Interviewer: What is the target, and where does the binder sit on it?

Designer: It is a bacterial glycine cleavage system H protein. The site spans helices and loops, mixing aromatic side chains with polar and charged ones. Every structure and binding outcome discussed here is a computational prediction, not a measurement.

Interviewer: The target sequence is: MERMLKVSQEHVWIGIEDQHVFFGLTNYGQSELGQIISVDLPEVGDKVERGEPFGEVESISTVSELIAPVSGTVLAINPELENHPAVINEDPYSEGWMIEVRLKDDSEIKSLMDMDEYYHFVFPDRQ

The starting design, an 82-residue minibinder, is: MAEAIIETTRELMRESQEYGRKIKGHPLHARLIQVYDRVQPYYVRVLRGGASPETYEELRRLLEELVEVLEAVKAEAARRAQ

Modelled complex:
């Protein structure tokens, strides 16, 4: 089943698979940050709250907070990111996933954008 | 057959990320982002195996579009470097 993507204004996508979601950074988001050299992510069992930081990403030029698009409990962390954080740049929607979360409240998904809405948000005048 | 399209897609996606950073703010950057994002789900389906002939055909079509956009992006990146 193809993963449906919803996206926040903070450039975090969620991929929905039943009661679990995956968090990652959009292609636009990683492009704005540049080459990523490290990530700081929560631990399995930690809770994340919508609108609050769930971690940090360090690029060559800056450190940015990663903002949770939805609330839940962390089930898994992408093991590739410790040794190869650049996978976020290379394959943001597949191998570059960050955490897997069990949803606390699936109604929070309704406030997120689909990809078309997101493109209008980040590229409001493309003519 | 599948191996060749996988390698081609991987290389084009890598180039897209490299050159996309060089043209931030340009309308071509928006086009590159959106075409890349359309390629990705088809690439994943092919990578996992068992993709339909229709999936391969759509991937090929999207790759042709990506090549055209990427050629334009590379030309603009070269102009900015001057």
């Amino acid at each position: 089943m193809e993963r449906m993507l919803k996206v926040s204004q903070e450039h975090v996508w969620i991929g929905i698979e039943d009661q679990h979601v995956f968090f990652g950074l959009t292609n636009y988001g990683q492009s704005e940050l540049g080459q990523i050299i490290s990530v700081d992510l929560p631990e399995v069992g930690d809770k994340v709250e919508r609108g609050e930081p769930f971690g940090e990403v360090e690029s060559i030029s800056t450190v940015s907070e990663l903002i949770a698009p939805v609330s839940g409990t962390v089930l898994a962390i992408n093991p590739e990111l410790e040794n190869h954080p650049a996978v976020i740049n290379e394959d943001p929607y597949s191998e570059g996933w960050m955490i897997e979360v069990r949803l606390k409240d699936d109604s929070e998904i309704k406030s997120l954008m689909d990809m078309d809405e997101y493109y209008h948000f980040v590229f409001p005048d493309r003519q | 057959m599948a191996e060749a399209i996988i390698e081609t897609t991987r290389e084009l996606m890598r180039e897209s990320q490299e050159y996309g950073r060089k043209i931030k703010g340009h309308p071509l950057h928006a086009r590159l982002i959106q075409v890349y994002d359309r390629v990705q789900p088809y690439y994943v389906r092919v990578l996992r195996g068992g993709a339909s002939p229709e999936t391969y055909e759509e991937l090929r079509r999207l790759l042709e579009e990506l090549v055209e956009v990427l050629e334009a992006v590379k030309a603009e990146a070269a102009r900015r470097a001057q």

Each candidate is made from, and compared with, the best design so far, the baseline. What happens with I33E, in the binder's second helix?

Designer: I33 rests against target N27 and F123. With glutamate there, the candidate is predicted to bind far more weakly, and the baseline stays. No reliable bound arrangement emerges, probably because a charge is costly to bury where a hydrophobic side chain covers an aromatic ring.

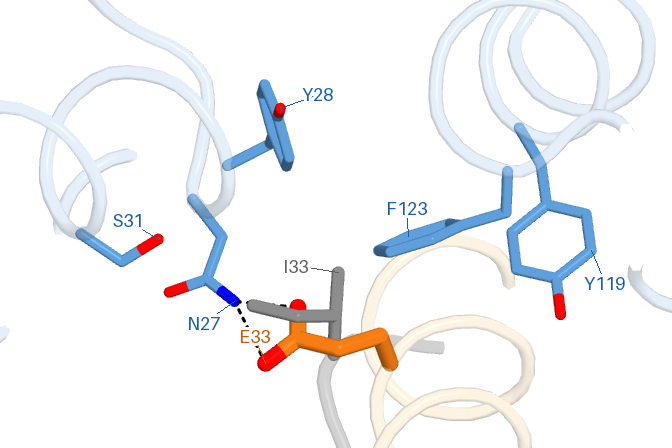
Binder I33E, with the old side chain in gray, the new one in orange, and target residues including N27, Y28 and F123 in blue. Here and below, any dashes link polar atoms that lie close in one sampled model; the description keeps to bonds found in a majority of the models.

Interviewer: What about Q40F, further along that helix?

Designer: Q40 lies against target Y93. The replacement is predicted to be severely damaging. The binder cannot be placed with confidence, so the cause is uncertain, but a rigid ring may fit poorly where a flexible, polar side chain sits.

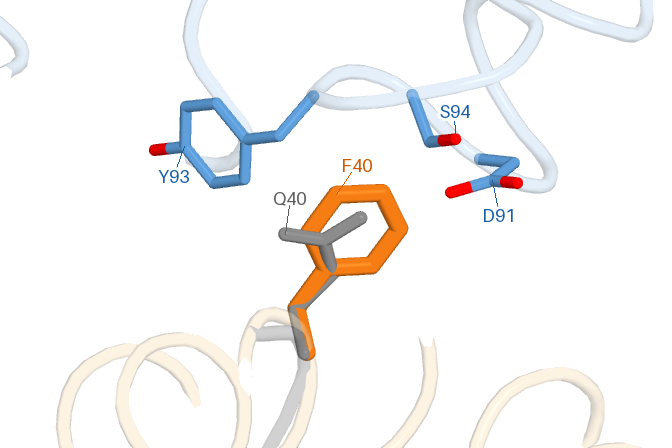
Binder Q40F, laid onto the baseline's pose, near target D91, Y93 and S94.

Interviewer: How do Q34V and R45A fare together?

Designer: Both are in the second helix, where Q34 touches target Y119 and R45 forms a salt bridge with target E2. The pair comes out ahead in the prediction and becomes the baseline. V34 keeps the Y119 contact and also reaches target R126, while A45 has no lasting partner. Valine may offer the tyrosine a better nonpolar surface, and the salt bridge seems dispensable, but neither replacement can be credited alone.

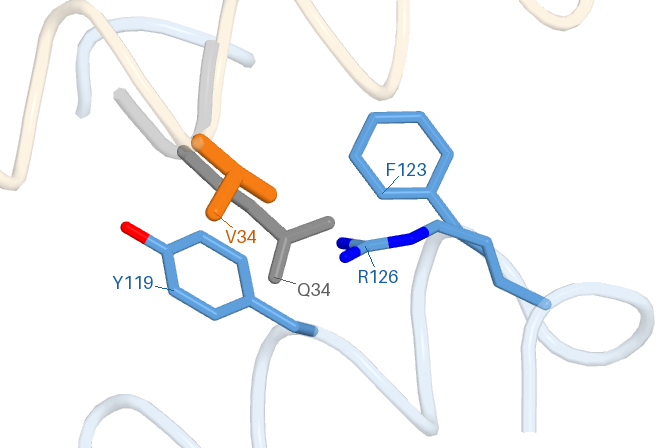
Binder Q34V beside target Y119, F123 and R126.

Interviewer: And H29F, near the start of the second helix?

Designer: H29 hydrogen-bonds to target S31. This candidate is predicted to bind more tightly, so F29 is carried forward. The new ring nestles against target Y28, S31 and F123, although binder V34 loses touch with target R126. Nonpolar packing among these aromatic residues is probably worth more than the histidine's hydrogen bond.

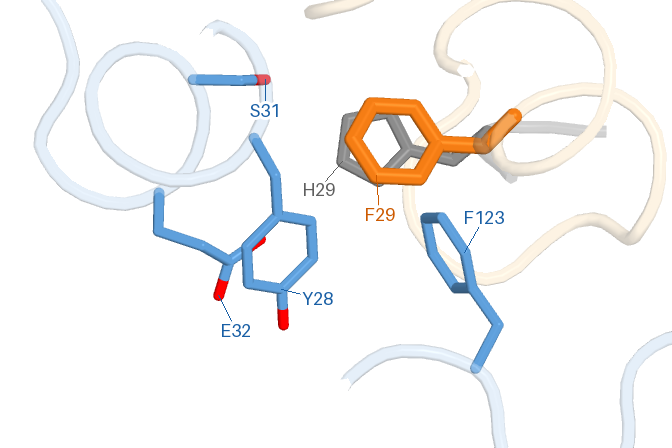
Binder H29F among target Y28, S31, E32 and F123.

Interviewer: What does D37E do?

Designer: D37, midway along the second helix, hydrogen-bonds to target N27, Y93 and Y119 and presses against those tyrosines. Glutamate comes out far behind in the prediction, with no dependable pose. Since the charge is the same, the likely problem is reach: an extra methylene would push the carboxylate out of line with its partners.

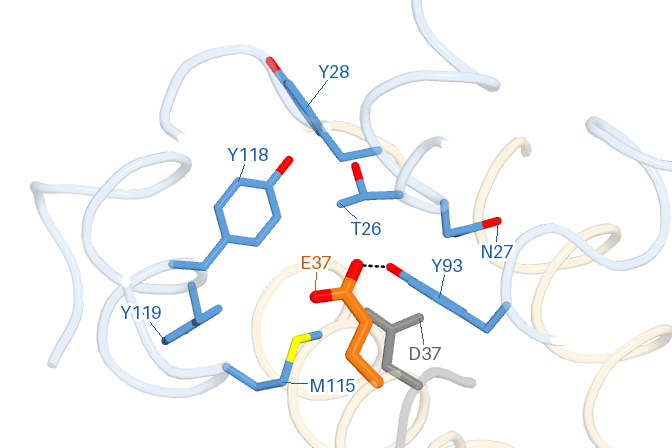
Binder D37E with surrounding target residues, including N27, Y93 and Y119.

Interviewer: How about Q40A?

Designer: This trims the glutamine that leans on target Y93, and the candidate is predicted to bind more weakly. A40 makes no persistent contact, and binder R48 now lies close to target R3. Both the lost packing and repulsion between those positive charges could contribute.

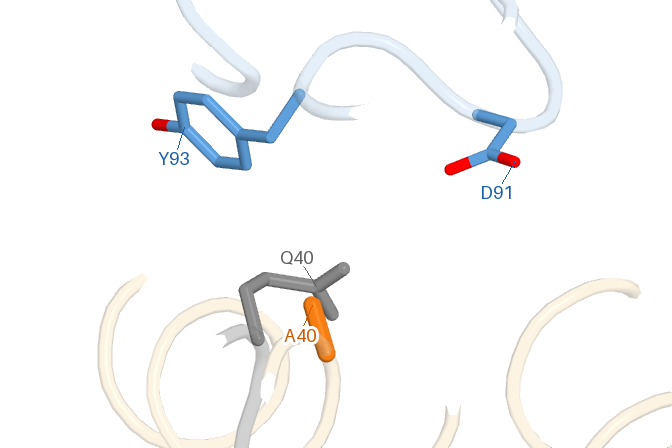
Binder Q40A near target D91 and Y93.

Interviewer: What happens with A30V?

Designer: Binder A30, in the second helix, sits against target F123. Valine is predicted to be highly damaging, and the complex has no well-defined arrangement. The helix may approach the target so closely here that a methyl group fits but a branched side chain does not.

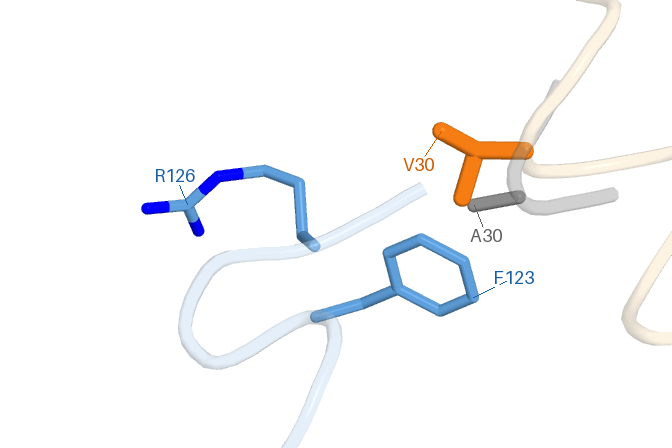
Binder A30V facing target F123 and R126.

Interviewer: And Q17R combined with A30I?

Designer: Q17, in the first helix, hydrogen-bonds to target N27 and Q30 and to the backbone of target N89, while binder A30 meets target F123. The candidate comes out far behind in the prediction and has no trustworthy pose. Arginine could disrupt the amide's hydrogen bonds and isoleucine could crowd the ring, but this pairing cannot separate their effects.

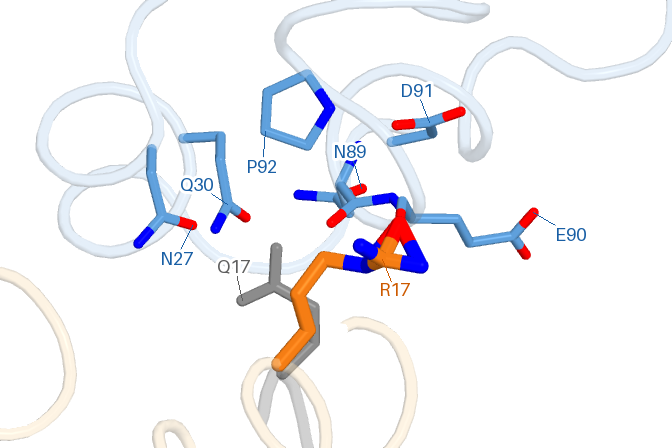
Binder Q17R with target residues including N27, Q30, N89 and E90.

Interviewer: What about Q17I by itself?

Designer: It replaces the same amide that links to target N27, Q30 and N89. The design is predicted to bind much more weakly. I17 touches target E90, but its side chain cannot form hydrogen bonds. That suggests this polar patch needs donors and acceptors, for which hydrophobic contact is a poor substitute.

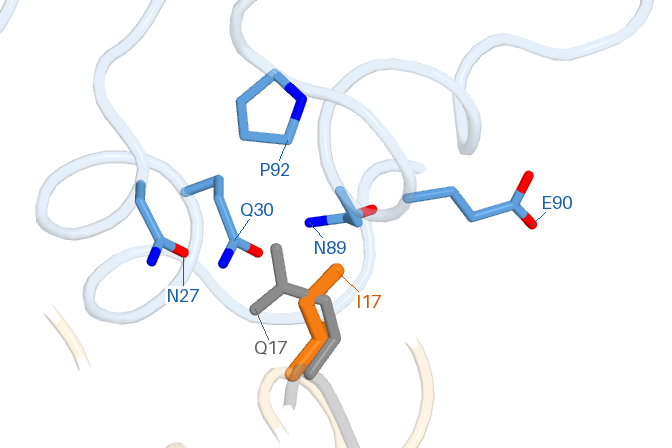
Binder Q17I near target N27, Q30, N89, E90 and P92.

Interviewer: How does R21Q fare, one turn along the first helix?

Designer: R21 has no stable contact with the target. The replacement is predicted to be advantageous and joins the baseline. Q21 hydrogen-bonds to both the side chain and the backbone of target S31. The shorter, neutral amide appears to have a reach and geometry that arginine lacks here.

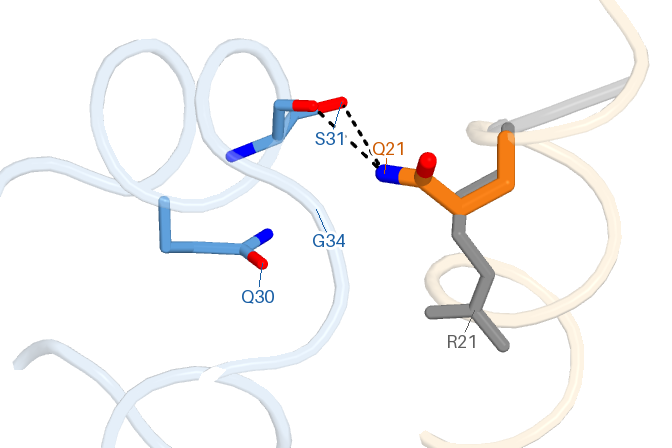
Binder R21Q beside target Q30, S31 and G34.

Interviewer: What about D37Q?

Designer: D37 still bonds to target N27, Y93 and Y119. Glutamine is predicted to be very damaging, leaving the binder's placement unresolved. It both lengthens the side chain and removes the charge. Since glutamate also fares badly, length may be enough to explain this, and the role of charge remains open.

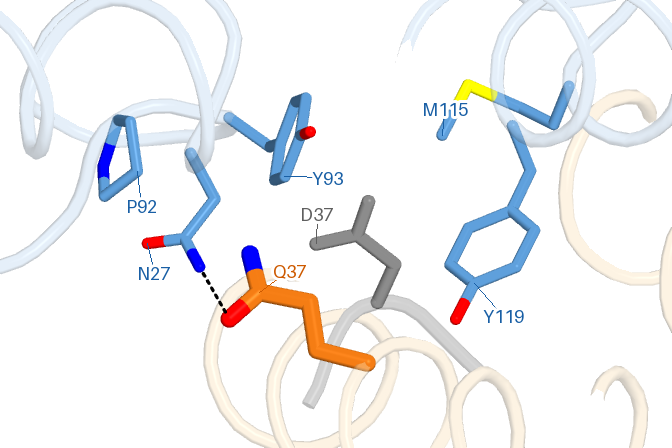
Binder D37Q with target residues including N27, Y93 and Y119.

Interviewer: Suppose V34E and Q40F come together?

Designer: In this baseline V34 contacts target Y119, and Q40 only grazes target D91 and Y93. The candidate is predicted to bind far more weakly. E34 keeps Y119 and forms a salt bridge with target R126, while F40 lies against target Y93 and S94. Elsewhere, binder D37 gains contact with target M115, and binder Q17 loses its hydrogen bond to target Q30. Phenylalanine is a suspect, given its earlier result, but the share due to V34E is unknown. Added contacts need not make a better interface.

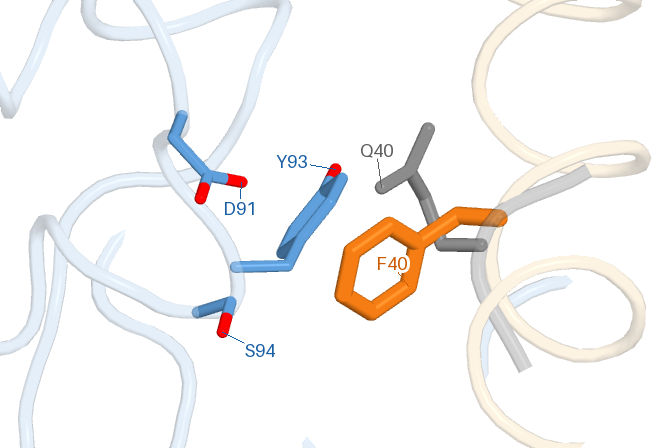
Binder Q40F beside target D91, Y93 and S94.

Interviewer: And Q40S?

Designer: Again the glutamine being replaced just brushes target D91 and Y93. Serine comes out behind in the prediction. It makes only glancing contact with Y93, and binder Y36 no longer packs against that tyrosine. Glutamine may help support the neighbouring packing in a way that shorter side chains cannot.

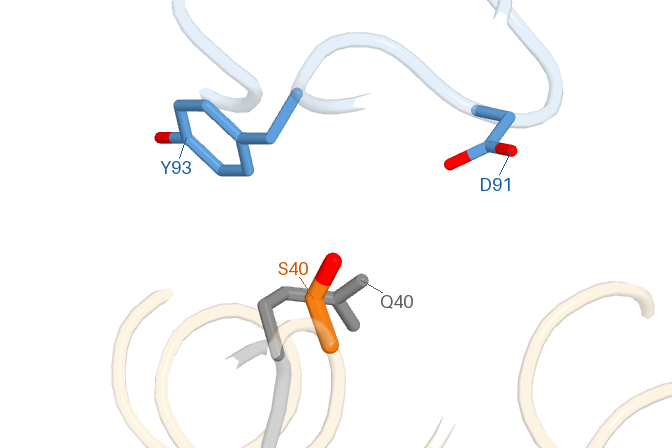
Binder Q40S near target D91 and Y93.

Interviewer: What does Q40L do?

Designer: It puts a branched hydrocarbon in place of the amide skimming target D91 and Y93. The replacement is predicted to be strongly damaging, and no convincing pose results. Across this position, small residues cost something and large hydrophobic ones cost more, perhaps because this is a partly exposed, polar edge. The light contacts of Q40 do not fully explain such sensitivity.

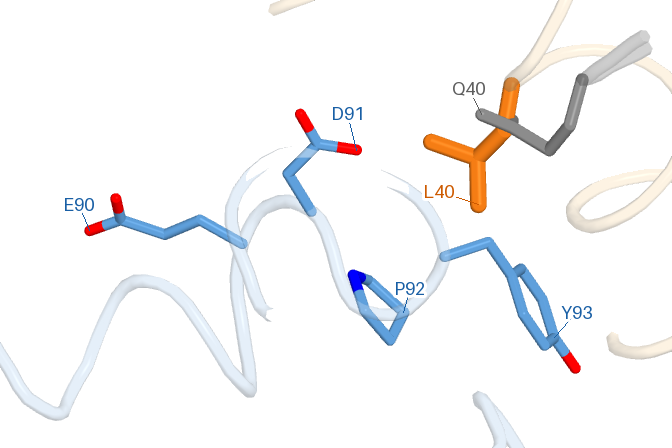
Binder Q40L alongside target E90, D91, P92 and Y93.

Interviewer: How about P27W?

Designer: Binder P27, at the beginning of the second helix, is only just in contact with target R126. With tryptophan, the candidate comes out far behind in the prediction. Its position on the target is uncertain, so contacts offer no explanation. Proline may help define the start of the helix, or the large indole may lack room.

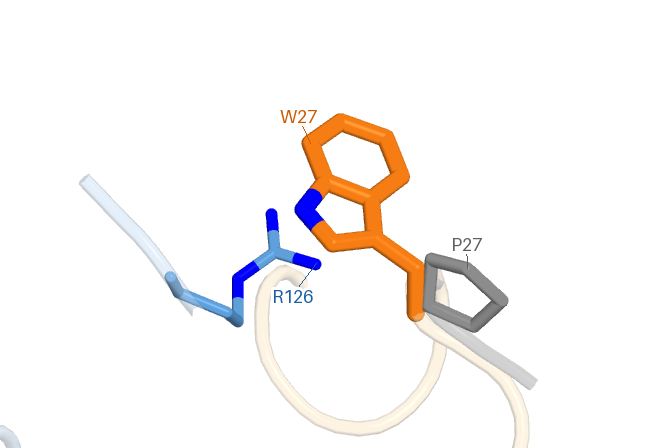
Binder P27W, laid onto the baseline's pose, near target R126.

Interviewer: What happens with A30I alone?

Designer: Binder A30 now touches both target F123 and R126. The candidate is predicted to bind much more weakly. I30 retains those partners, but binder I33 loses contact with target Y28, as though the added bulk wedges the helix away. This agrees with the valine result and shows that A30I carries a predicted penalty even without Q17R.

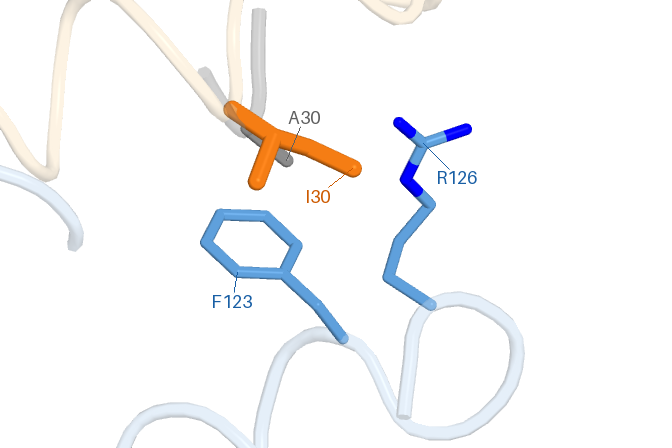
Binder A30I facing target F123 and R126.

Interviewer: And Q21N with I33T?

Designer: Q21 hydrogen-bonds to target S31, and I33 fits against target N27, Y28 and F123. Together the replacements are predicted to be severely damaging. N21 scarcely reaches S31, and T33 keeps only F123. Binder K24 gains packing with target S31, and binder D37 with target M115, apparently without compensating. Both new side chains may be too short, though their separate costs are unknown.

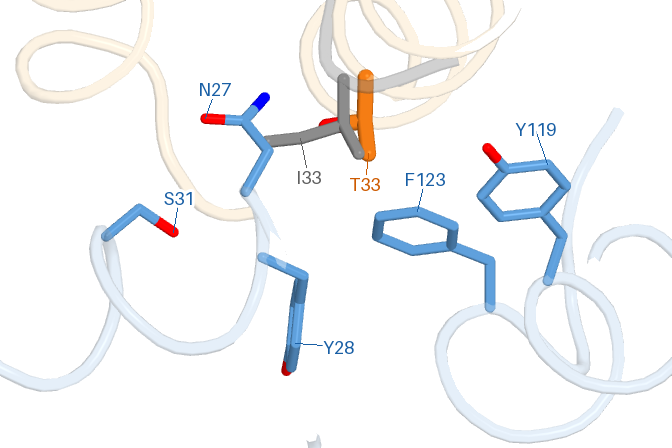
Binder I33T with target residues including N27, Y28 and F123.

Interviewer: How does D37E fare on the present baseline?

Designer: The aspartate has the same partners as before, target N27, Y93 and Y119. Once more glutamate comes out far behind in the prediction, without a reliable pose. The hydrogen bonds added by binder Q21 do not seem to make a longer side chain here any easier to accommodate.

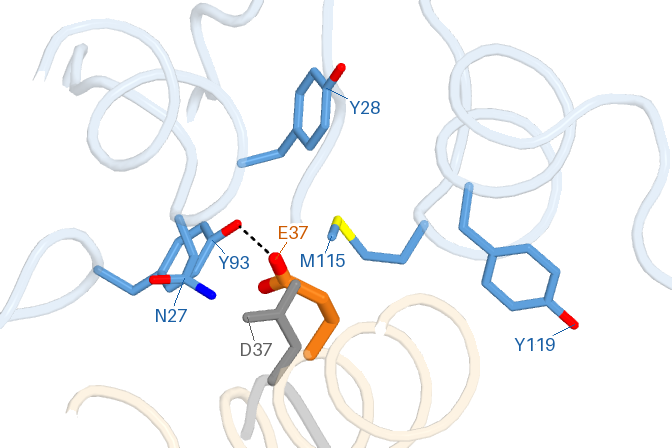
Binder D37E among target N27, Y28, Y93, M115 and Y119.

Interviewer: What about I33M?

Designer: I33 is seated against target N27, Y28 and F123. With methionine, the design is predicted to bind far more weakly. M33 keeps N27 and F123 but misses Y28, and target S31 loses both a hydrogen bond from binder Q21 and contact with binder F29. In exchange, binder K24 forms a salt bridge with target E32, and binder D37 touches target M115. Hydrophobicity alone seems insufficient, and isoleucine's compact, branched shape may keep its neighbours in register.

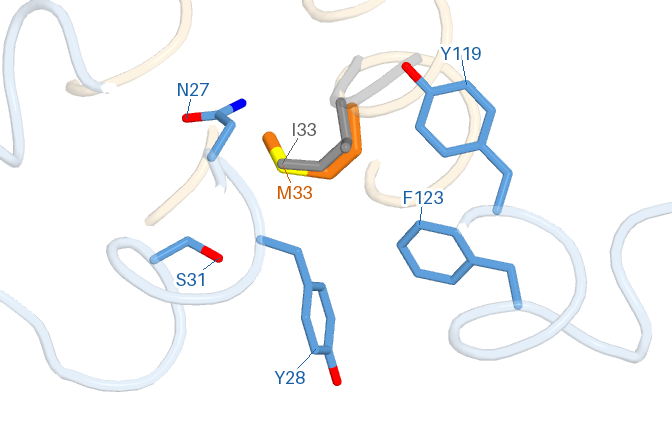
Binder I33M with target residues including N27, Y28, S31 and F123.

Interviewer: Which design is best overall?

Designer: The one carrying R21Q, H29F, Q34V and R45A. It comes out far ahead of the start in the prediction, with a confidently modelled interface.

Its sequence is: MAEAIIETTRELMRESQEYGQKIKGHPLFARLIVVYDRVQPYYVAVLRGGASPETYEELRRLLEELVEVLEAVKAEAARRAQ

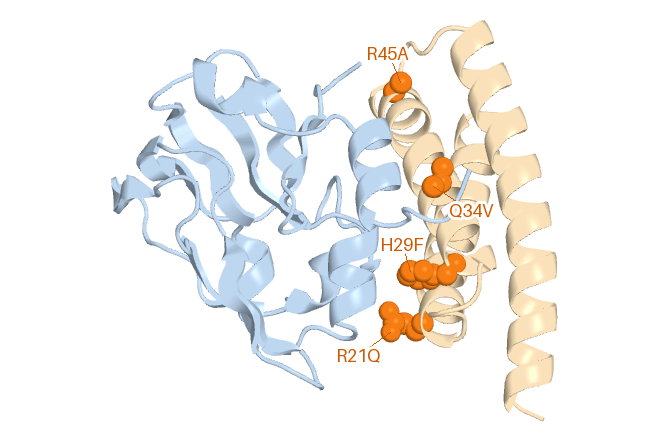
The whole final complex, with the target in pale blue, the binder in pale orange, and side chains that differ from the start as orange spheres.

Interviewer: So what does this target want from a binder?

Designer: The predictions favor a closely fitted nonpolar patch beside precisely placed hydrogen bonds. On the binder's second helix, aromatic F29 and branched I33 cover target Y28 and F123, with a small A30 alongside. Binder V34 meets target Y119, and binder Y36, which is never varied, lies against target N27, P92 and Y93.

For the polar contacts, they favor a short carboxylate at binder position 37, facing target N27, Y93 and Y119. They also favor glutamines on the first helix, Q17 for target N27, Q30 and N89, and Q21 for target S31. Glutamine is preferred at binder position 40 despite its light contact, whereas the salt bridge from position 45 appears unnecessary.

On the binder, they argue against extra bulk at 30, a longer side chain at 37, charge or a different shape at 33, loss of the amide at 17, tryptophan in place of P27, and large hydrophobic residues at 40. Even replacements within a chemical family can carry a large predicted cost, so length and shape need as much care as charge and polarity.